Side-chain replacements in a minibinder against L-rhamnose mutarotase

Target, L-rhamnose mutarotase from Actinomycetes: MPRYCFSLQVRPDRMDEYVERHRAVWPEMLAALEETGWRNYSLFLREDGLLIGYVESDDLVAAQAAMAATEVNARWQADMAPYFTQLEGAPDEGNVPLREVFNLDDQITQLTSARSGVPDSLEGNL

Starting binder, a 90-residue design with two helices: SELERRIRRLRRELAALVIEKKAYRRELQAIAQIIEALERAGGGGELLRRYQEEYERVRRERRRVAGRILKIARRLRRARRALAAQRAQQ

The predicted pose of the binder on its target:
Amino acid sequence: MPRYCFSLQVRPDRMDEYVERHRAVWPEMLAALEETGWRNYSLFLREDGLLIGYVESDDLVAAQAAMAATEVNARWQADMAPYFTQLEGAPDEGNVPLREVFNLDDQITQLTSARSGVPDSLEGNL
Amino acid sequence: SELERRIRRLRRELAALVIEKKAYRRELQAIAQIIEALERAGGGGELLRRYQEEYERVRRERRRVAGRILKIARRLRRARRALAAQRAQQ
């Protein structure tokens, strides 16, 4: 499943409130995220307000469009907008994508597939 | 392949619907500003009622587009799963 990572900037003076708002995200919001294909979705917050999002999805563009079409997301994004700096739109429209430069499981899988394609038992079978 | 062509078609349809929905959102924001200004100026007039009716009309159109986005997104998700399954067989 493809991996995506992005960043946003939370207002430093509103970070504690932002964290509190995420302790128990609305059940309808959780259901919408699951139904639209967001998997293993985590948000990480640095002490200066840098917010890092990590998510897995088979098609993030479609997942984002579907979430943006839900009523619950419209309410959630309106509630969250005051916590972010310098957005031109809703918070879920202002994220900055980050390039993946390494994944361990991909490289292990690539190694294992290469080994499986080579008959290595000739030296050991006598 | 047929699944790859279907995915490309569905993504083009989705992109067009997203653009249309954003246009309605901007229209609703503009109408809401007009309504707010009329309410501050006294409210209750025929002009206010006409803008409230227009707001409701545009809101219904945006909801129709949102419903279509949800349908297309489900089709895309199914098509991508089918393609992944087909490739795993090969």
């Amino acid at each position: 499943m493809p991996r995506y990572c992005f960043s946003l900037q939370v207002r430093p003076d509103r970070m504690d409130e932002y964290v509190e708002r995420h302790r128990a995200v609305w059940p309808e919001m959780l259901a919408a995220l699951e139904e639209t294909g967001w998997r293993n979705y985590s948000l990480f917050l640095r002490e200066d307000g840098l917010l890092i999002g990590y998510v897995e999805s088979d098609d993030l563009v479609a997942a984002q469009a579907a979430m943006a079409a839900t009523e619950v997301n419209a309410r959630w994004q309106a509630d969250m907008a005051p916590y972010f700096t310098q957005l031109e739109g809703a918070p879920d429209e202002g994220n900055v994508p980050l390039r993946e430069v390494f994944n361990l499981d991909d490289q292990i899988t690539q190694l294992t597939s290469a080994r499986s394609g080579v008959p290595d038992s000739l030296e050991g079978n006598l | 392949s047929e699944l790859e062509r279907r995915i490309r078609r569905l993504r083009r349809e989705l992109a067009a619907l997203v653009i249309e929905k954003k246009a309605y959102r901007r229209e609703l924001q503009a109408i809401a500003q007009i309504i707010e200004a009329l309410e501050r100026a006294g409210g209750g007039g025929e002009l206010l009622r006409r803008y409230q009716e227009e707001y409701e009309r545009v809101r219904r159109e945006r909801r129709r587009v949102a419903g279509r986005i949800l349908k297309i997104a489900r089709r895309l998700r199914r098509a991508r799963r089918a393609l992944a399954a087909q490739r795993a067989q090969q």

The site centered on a helical stretch of the target bearing Val61, Ala62, Ala65, Ala66, Ala68 and Ala69. Around this nonpolar patch lay Thr36, Gly37 and the acidic residues Glu35, Asp58, Asp59, Glu71 and Glu93. All structures and binding outcomes described here were computed, and none came from an assay. Each variant was compared with the baseline, the best design up to that point. The first baseline was the starting binder, which could not be placed reliably on the target.

As a result of Lys21Met, in the binder's first helix, predicted affinity increased greatly. The binder now took up a defined position, with Met21 against target Ala68 and Ala69. Methionine is flexible like lysine but uncharged, which probably suited these methyl groups. The variant became the baseline.

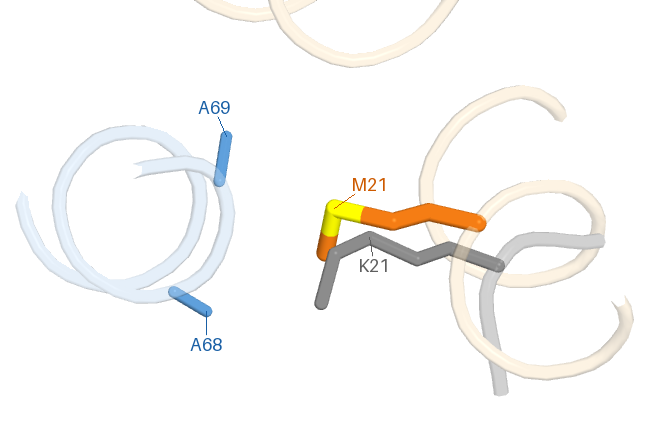
Lys21Met is shown with the old side chain in gray, the new one in orange, and target Ala68 and Ala69 in blue. The close-ups each come from a single predicted structure, whose polar contacts are dashed; some don't hold up in repeat predictions, and the text doesn't count them.

For Ile34Arg, further along the first helix, the prediction was no appreciable difference. Neither side chain made a consistent contact with the target, which likely explains why so different a residue was tolerated. Ile34 was kept.

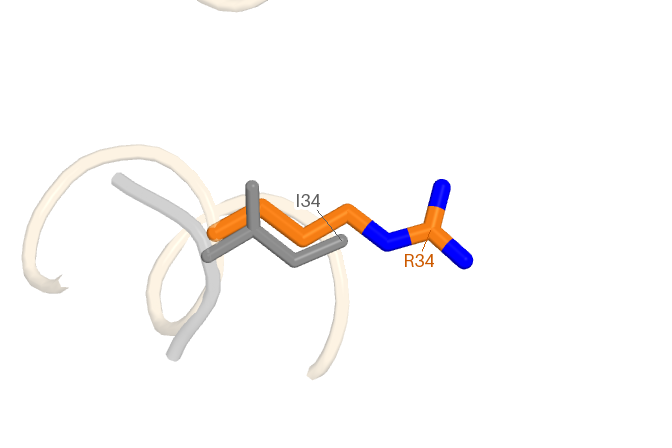
Ile34Arg is shown with no target residue near enough to draw.

The Met21Val/Arg80Lys variant was predicted to be far less able to bind. In the second helix, Lys80 preserved the salt bridge to target Asp59 and traded packing against Asp58 and Asp59 for a hydrogen bond to the Asp58 backbone. Binder Val21 lost contact with target Ala68 and Ala69, although binder Val18 gained one with Ala65. Valine may have been too short, but the two replacements were not tested separately. Both were discarded.

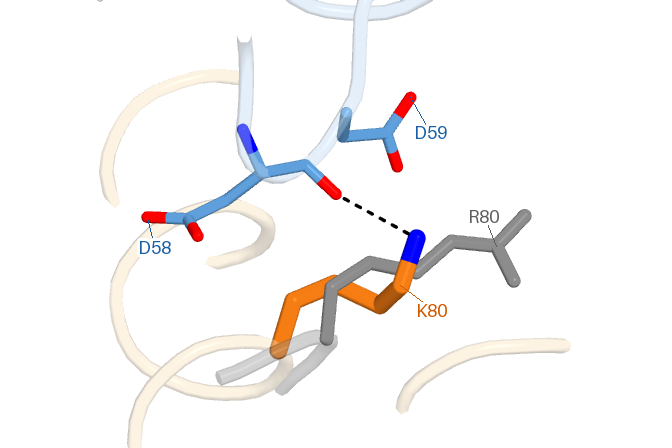
Arg80Lys is shown beside target Asp58 and Asp59.

With Arg62Tyr/Leu70Met, both in the second helix, computed affinity increased. Binder Leu70 had rested on target Ala66 alone, whereas Met70 also reached Glu35 and Thr36. Binder position 62 remained marginal, exchanging a glancing contact with target Glu71 for equally light ones with Ala68 and Ala69. The longer reach of methionine is a plausible cause, though its share was not isolated. Both replacements entered the baseline.

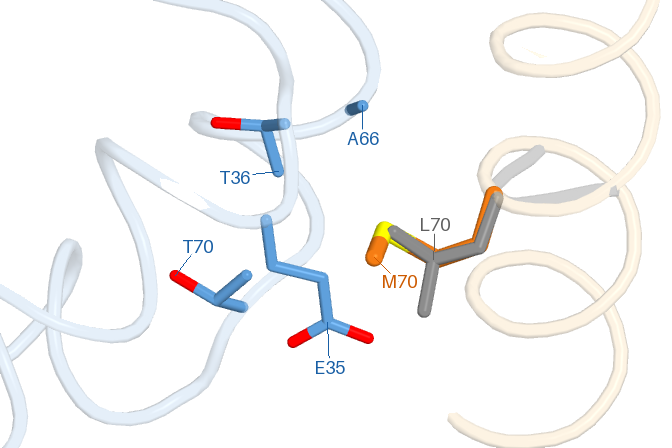
Leu70Met is shown with target Glu35, Thr36, Ala66 and Thr70.

For Met21Phe, predicted binding was about the same. The ring covered target Ala68 and Ala69 as methionine had, but binder Arg25 lost its hydrogen bond to the Ala68 backbone, and binder Arg59 its salt bridge to target Glu71. A larger nonpolar group apparently fitted here, at some cost to nearby polar contacts. Met21 was retained.

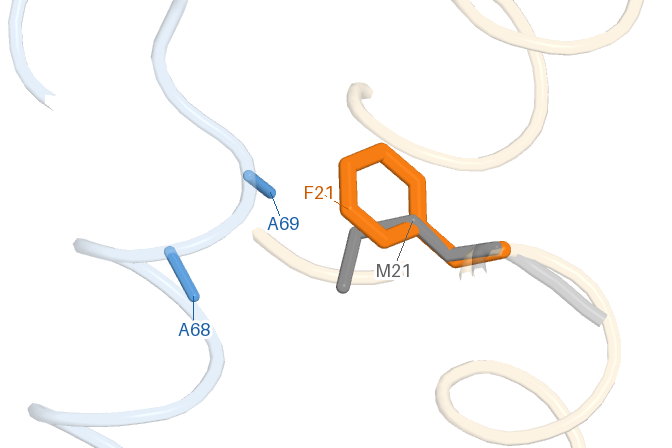
Met21Phe is shown beside target Ala68 and Ala69.

The Arg11Phe/Leu76Trp variant was expected to bind far less well, and no reliable complex was obtained. In the baseline, Arg11 of the first helix paired with target Asp59 and lay against Val61, while Leu76 of the second helix rested on target Ala62. Loss of the salt bridge, crowding by the bulky indole, or both could have been responsible. The baseline was unchanged.

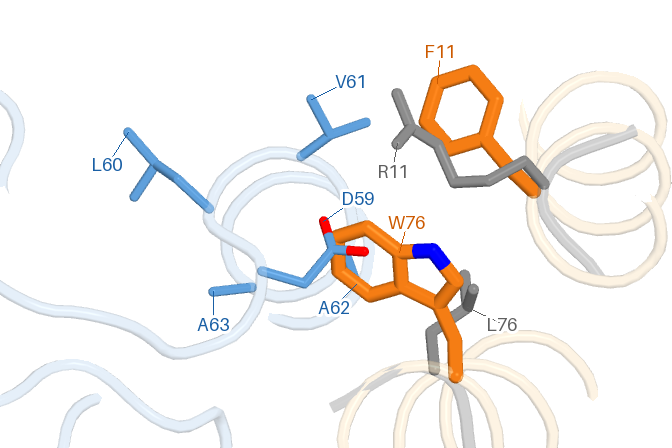
Arg11Phe/Leu76Trp is overlaid on the baseline pose, with target Asp59, Leu60, Val61, Ala62 and Ala63.

As a result of Leu14Lys/Lys22His, both in the first helix, predicted affinity fell sharply. Binder Leu14 had covered target Ala62 and Ala65, whereas binder Lys22 had only grazed target Glu93. The variant had no well-defined placement and was dropped. A charge forced against the alanine patch is the likelier cause, although His22 may have contributed.

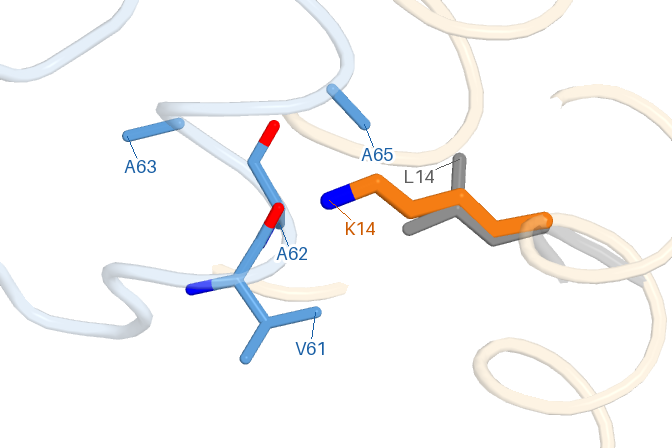
Leu14Lys is overlaid on the baseline pose, with target Val61, Ala62, Ala63 and Ala65.

For Arg25Gln/Arg81Ala, one replacement in each helix, the computed outcome was essentially no change. Binder Gln25 kept the hydrogen bond to the backbone of target Ala68, and binder Ala81 still touched target Asp58. The arginines' respective salt bridges to target Glu93 and Asp58 disappeared, suggesting that these peripheral charge pairs added little. Both arginines stayed in the baseline.

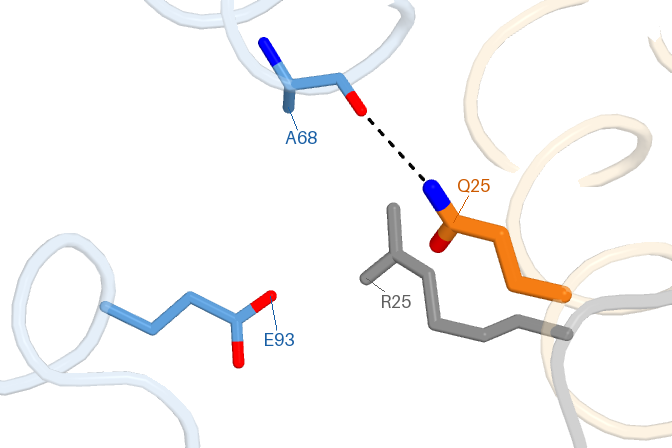
Arg25Gln is shown with target Ala68 and Glu93.

The Met21Leu/Ala66Leu variant was modelled as much less able to bind. Binder Met21 and Ala66, on opposite helices, had both met target Ala69, with Met21 also covering Ala68. With leucine at both positions, the binder could no longer be placed with confidence. Two branched side chains may have overfilled the space around that alanine. Neither was kept.

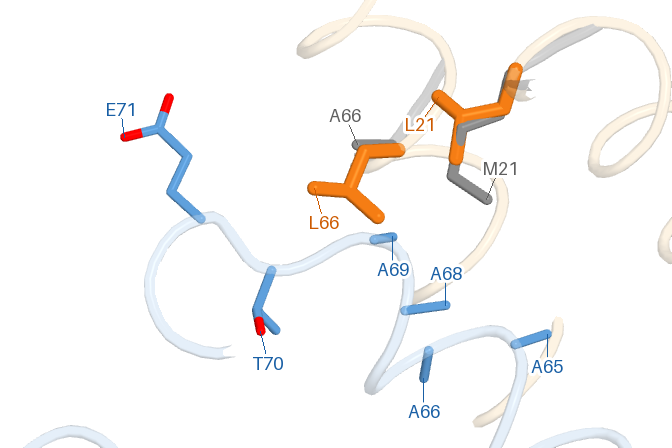
Met21Leu/Ala66Leu is overlaid on the baseline pose, with target residues including Ala65, Ala66, Ala68 and Ala69.

Following Arg77Glu, in the second helix, computed affinity dropped steeply. Binder Arg77 had hydrogen-bonded to the backbone of target Glu35 and Thr36 and lain against Thr36, Gly37 and Asp58. Glutamate cannot donate such bonds, and its charge was probably repelled by this acidic region. The variant gave no dependable complex and was set aside.

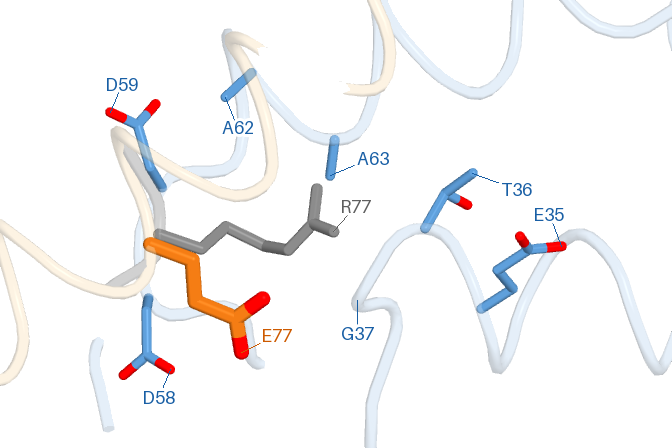
Arg77Glu is overlaid on the baseline pose, with target residues including Glu35, Thr36, Gly37 and Asp58.

The Arg11Leu/Arg77Val variant was predicted to bind less well. Binder Leu11 only brushed target Asp59 and Val61, without the salt bridge, and binder Val77 lost the backbone hydrogen bonds and scarcely reached target Asp58. Elsewhere, binder Leu14 shifted from target Ala62 to Val61, and binder Met70 and Arg80 lost their packing against target Thr36 and Asp58, respectively. The shorter nonpolar side chains seemed to loosen this end of the interface, and neither was carried forward.

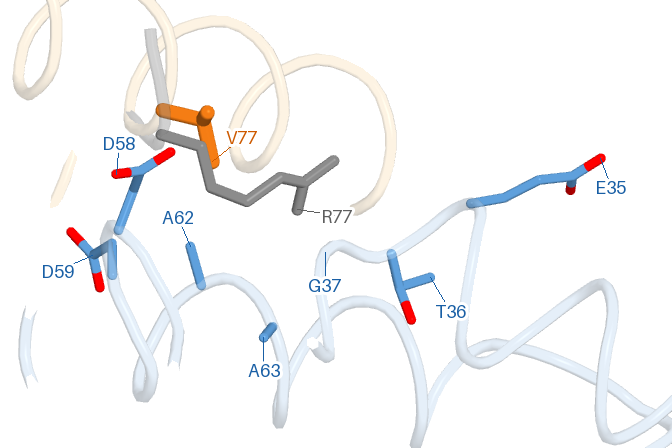
Arg77Val is shown with target residues including Glu35, Thr36, Gly37 and Asp58.

For Leu76Phe, the prediction was far weaker binding. Binder Leu76 had sat against target Ala62, and with phenylalanine no reliable binding position emerged. The rigid ring was probably too bulky for this contact, in line with the earlier variant containing Trp76. Leucine was retained.

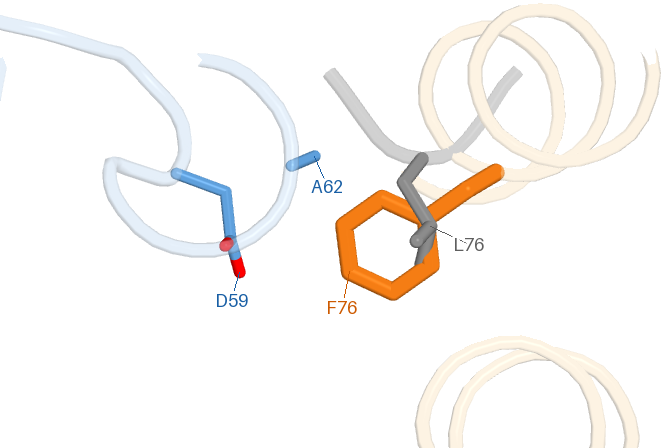
Leu76Phe is shown beside target Asp59 and Ala62.

The Met21Arg variant was expected to be far less able to bind. Packing against target Ala68 and Ala69 gave way to an undefined placement, as in the starting binder with Lys21. Because methionine and phenylalanine were both accommodated, charge seemed a more likely obstacle than size. The baseline kept Met21.

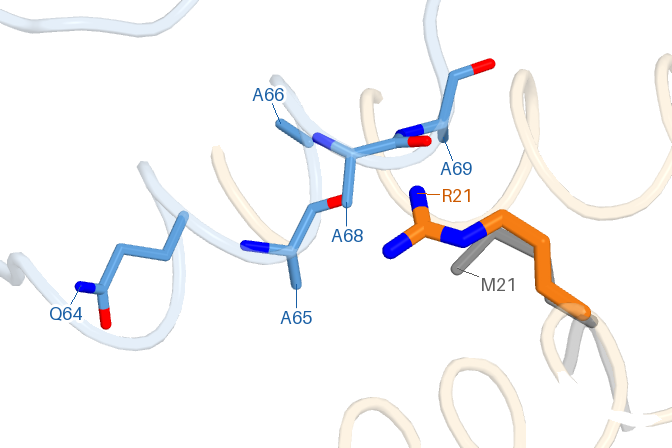
Met21Arg is overlaid on the baseline pose, with target Gln64, Ala65, Ala66, Ala68 and Ala69.

As a result of Leu14Val/Leu76Arg, modelled affinity decreased greatly. Both binder leucines had contacted target Ala62, and Leu14 also Ala65, but the variant had no convincing fit to the target. Shortening one side chain and charging the other presumably removed nonpolar cover from that patch, though their separate effects were unknown. The pair was discarded.

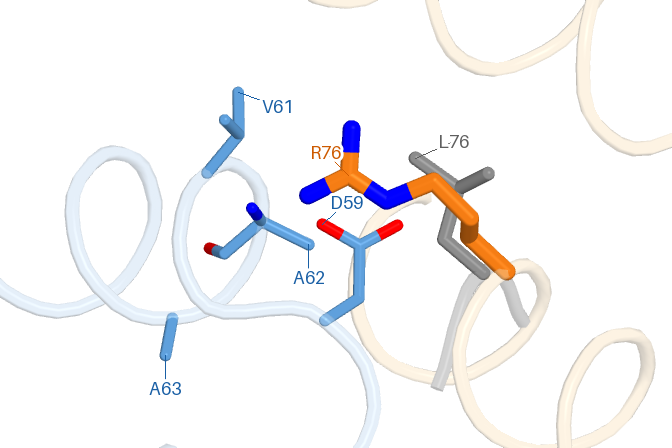
Leu76Arg is overlaid on the baseline pose, with target Asp59, Val61, Ala62 and Ala63.

For Arg11Tyr/Gly67Ala, the prediction was stronger binding. Binder Tyr11 replaced the salt bridge to target Asp59 with a hydrogen bond and packed against both Asp59 and Val61. Binder Tyr62 gained a hydrogen bond to the backbone of target Ala69, while binder Arg80 lost its packing against target Asp58. Binder position 67 had no consistent contact before or after, but alanine may have steadied the second helix. Either replacement could have supplied the gain, and both entered the baseline.

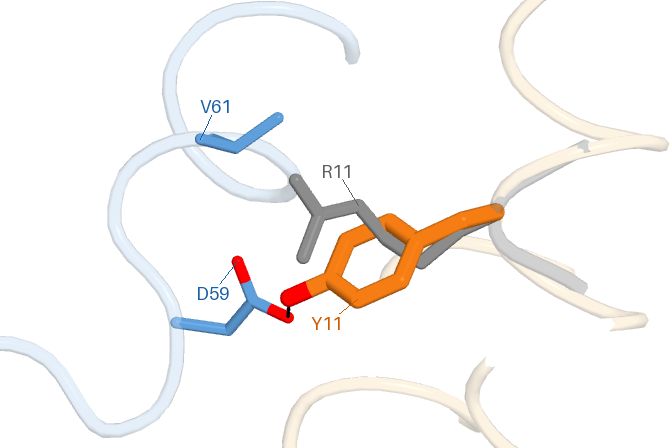
Arg11Tyr is shown beside target Asp59 and Val61.

The Tyr11Lys variant was computed to be less able to bind. Binder Lys11 held neither target Asp59 nor Val61, and the hydrogen bond from binder Tyr62 to target Ala69 was also lost. Positive charge alone appeared insufficient at a position where tyrosine and arginine had each combined packing with a polar contact. Tyr11 was kept.

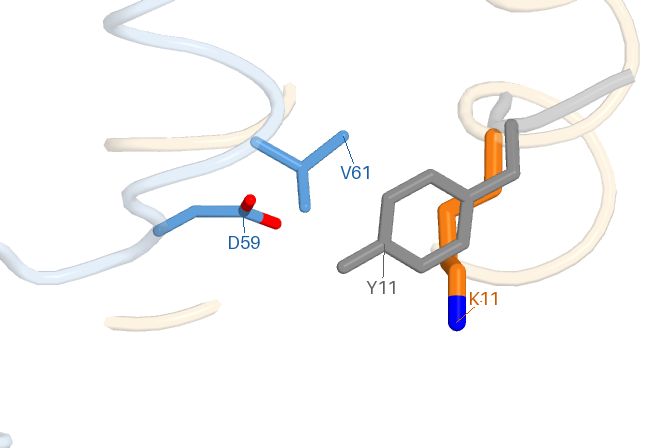
Tyr11Lys is shown beside target Asp59 and Val61.

The best design overall was Arg11Tyr/Lys21Met/Arg62Tyr/Gly67Ala/Leu70Met. It had a confidently modelled interface and was predicted to bind far better than the starting binder.

Final sequence: SELERRIRRLYRELAALVIEMKAYRRELQAIAQIIEALERAGGGGELLRRYQEEYERVRREYRRVAARIMKIARRLRRARRALAAQRAQQ

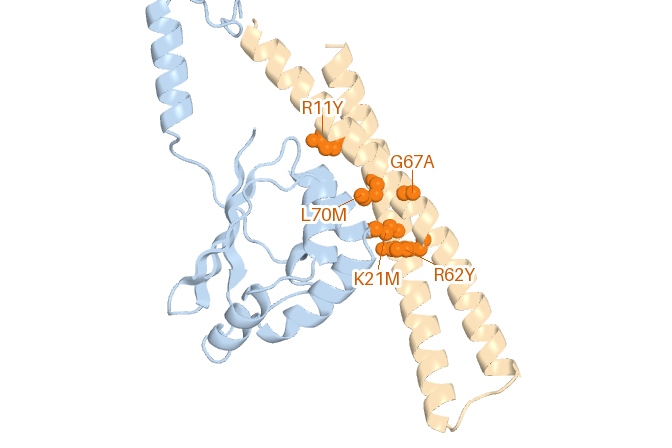
The final complex is shown with the target in pale blue, the binder in pale orange, and side chains that differ from the start as orange spheres.

Taken together, the predictions favored closely fitted nonpolar side chains over the target's alanine patch, supplied by binder Leu14, Met21, Ala66, Ile69, Met70, Ala73 and Leu76. Single replacements gave the clearest evidence: position 21 accepted methionine or phenylalanine but neither lysine nor arginine, and position 76 strongly preferred leucine to phenylalanine. Support for leucine at 14, alanine at 66 and methionine at 70 came only from paired replacements, and positions 69 and 73 were never varied.

Around the patch, the predictions favored hydrogen-bond donors with enough reach, notably binder Arg77 at the backbone of target Glu35 and Thr36, and binder Tyr11 at target Asp59. Binder Arg25 and Tyr62 bonded to the backbone of target Ala68 and Ala69, respectively. Salt bridges joined binder Arg59 and Arg63 to target Glu71, binder Arg80 to target Asp59, and binder Arg81 to target Asp58, although the charges at 25 and 81 appeared dispensable. The changes to avoid, on these predictions, were charged residues facing the alanine patch, added bulk at binder position 76 and possibly 66, an acidic residue at 77, lysine at 11, and probably short side chains at 14, 21 and 77.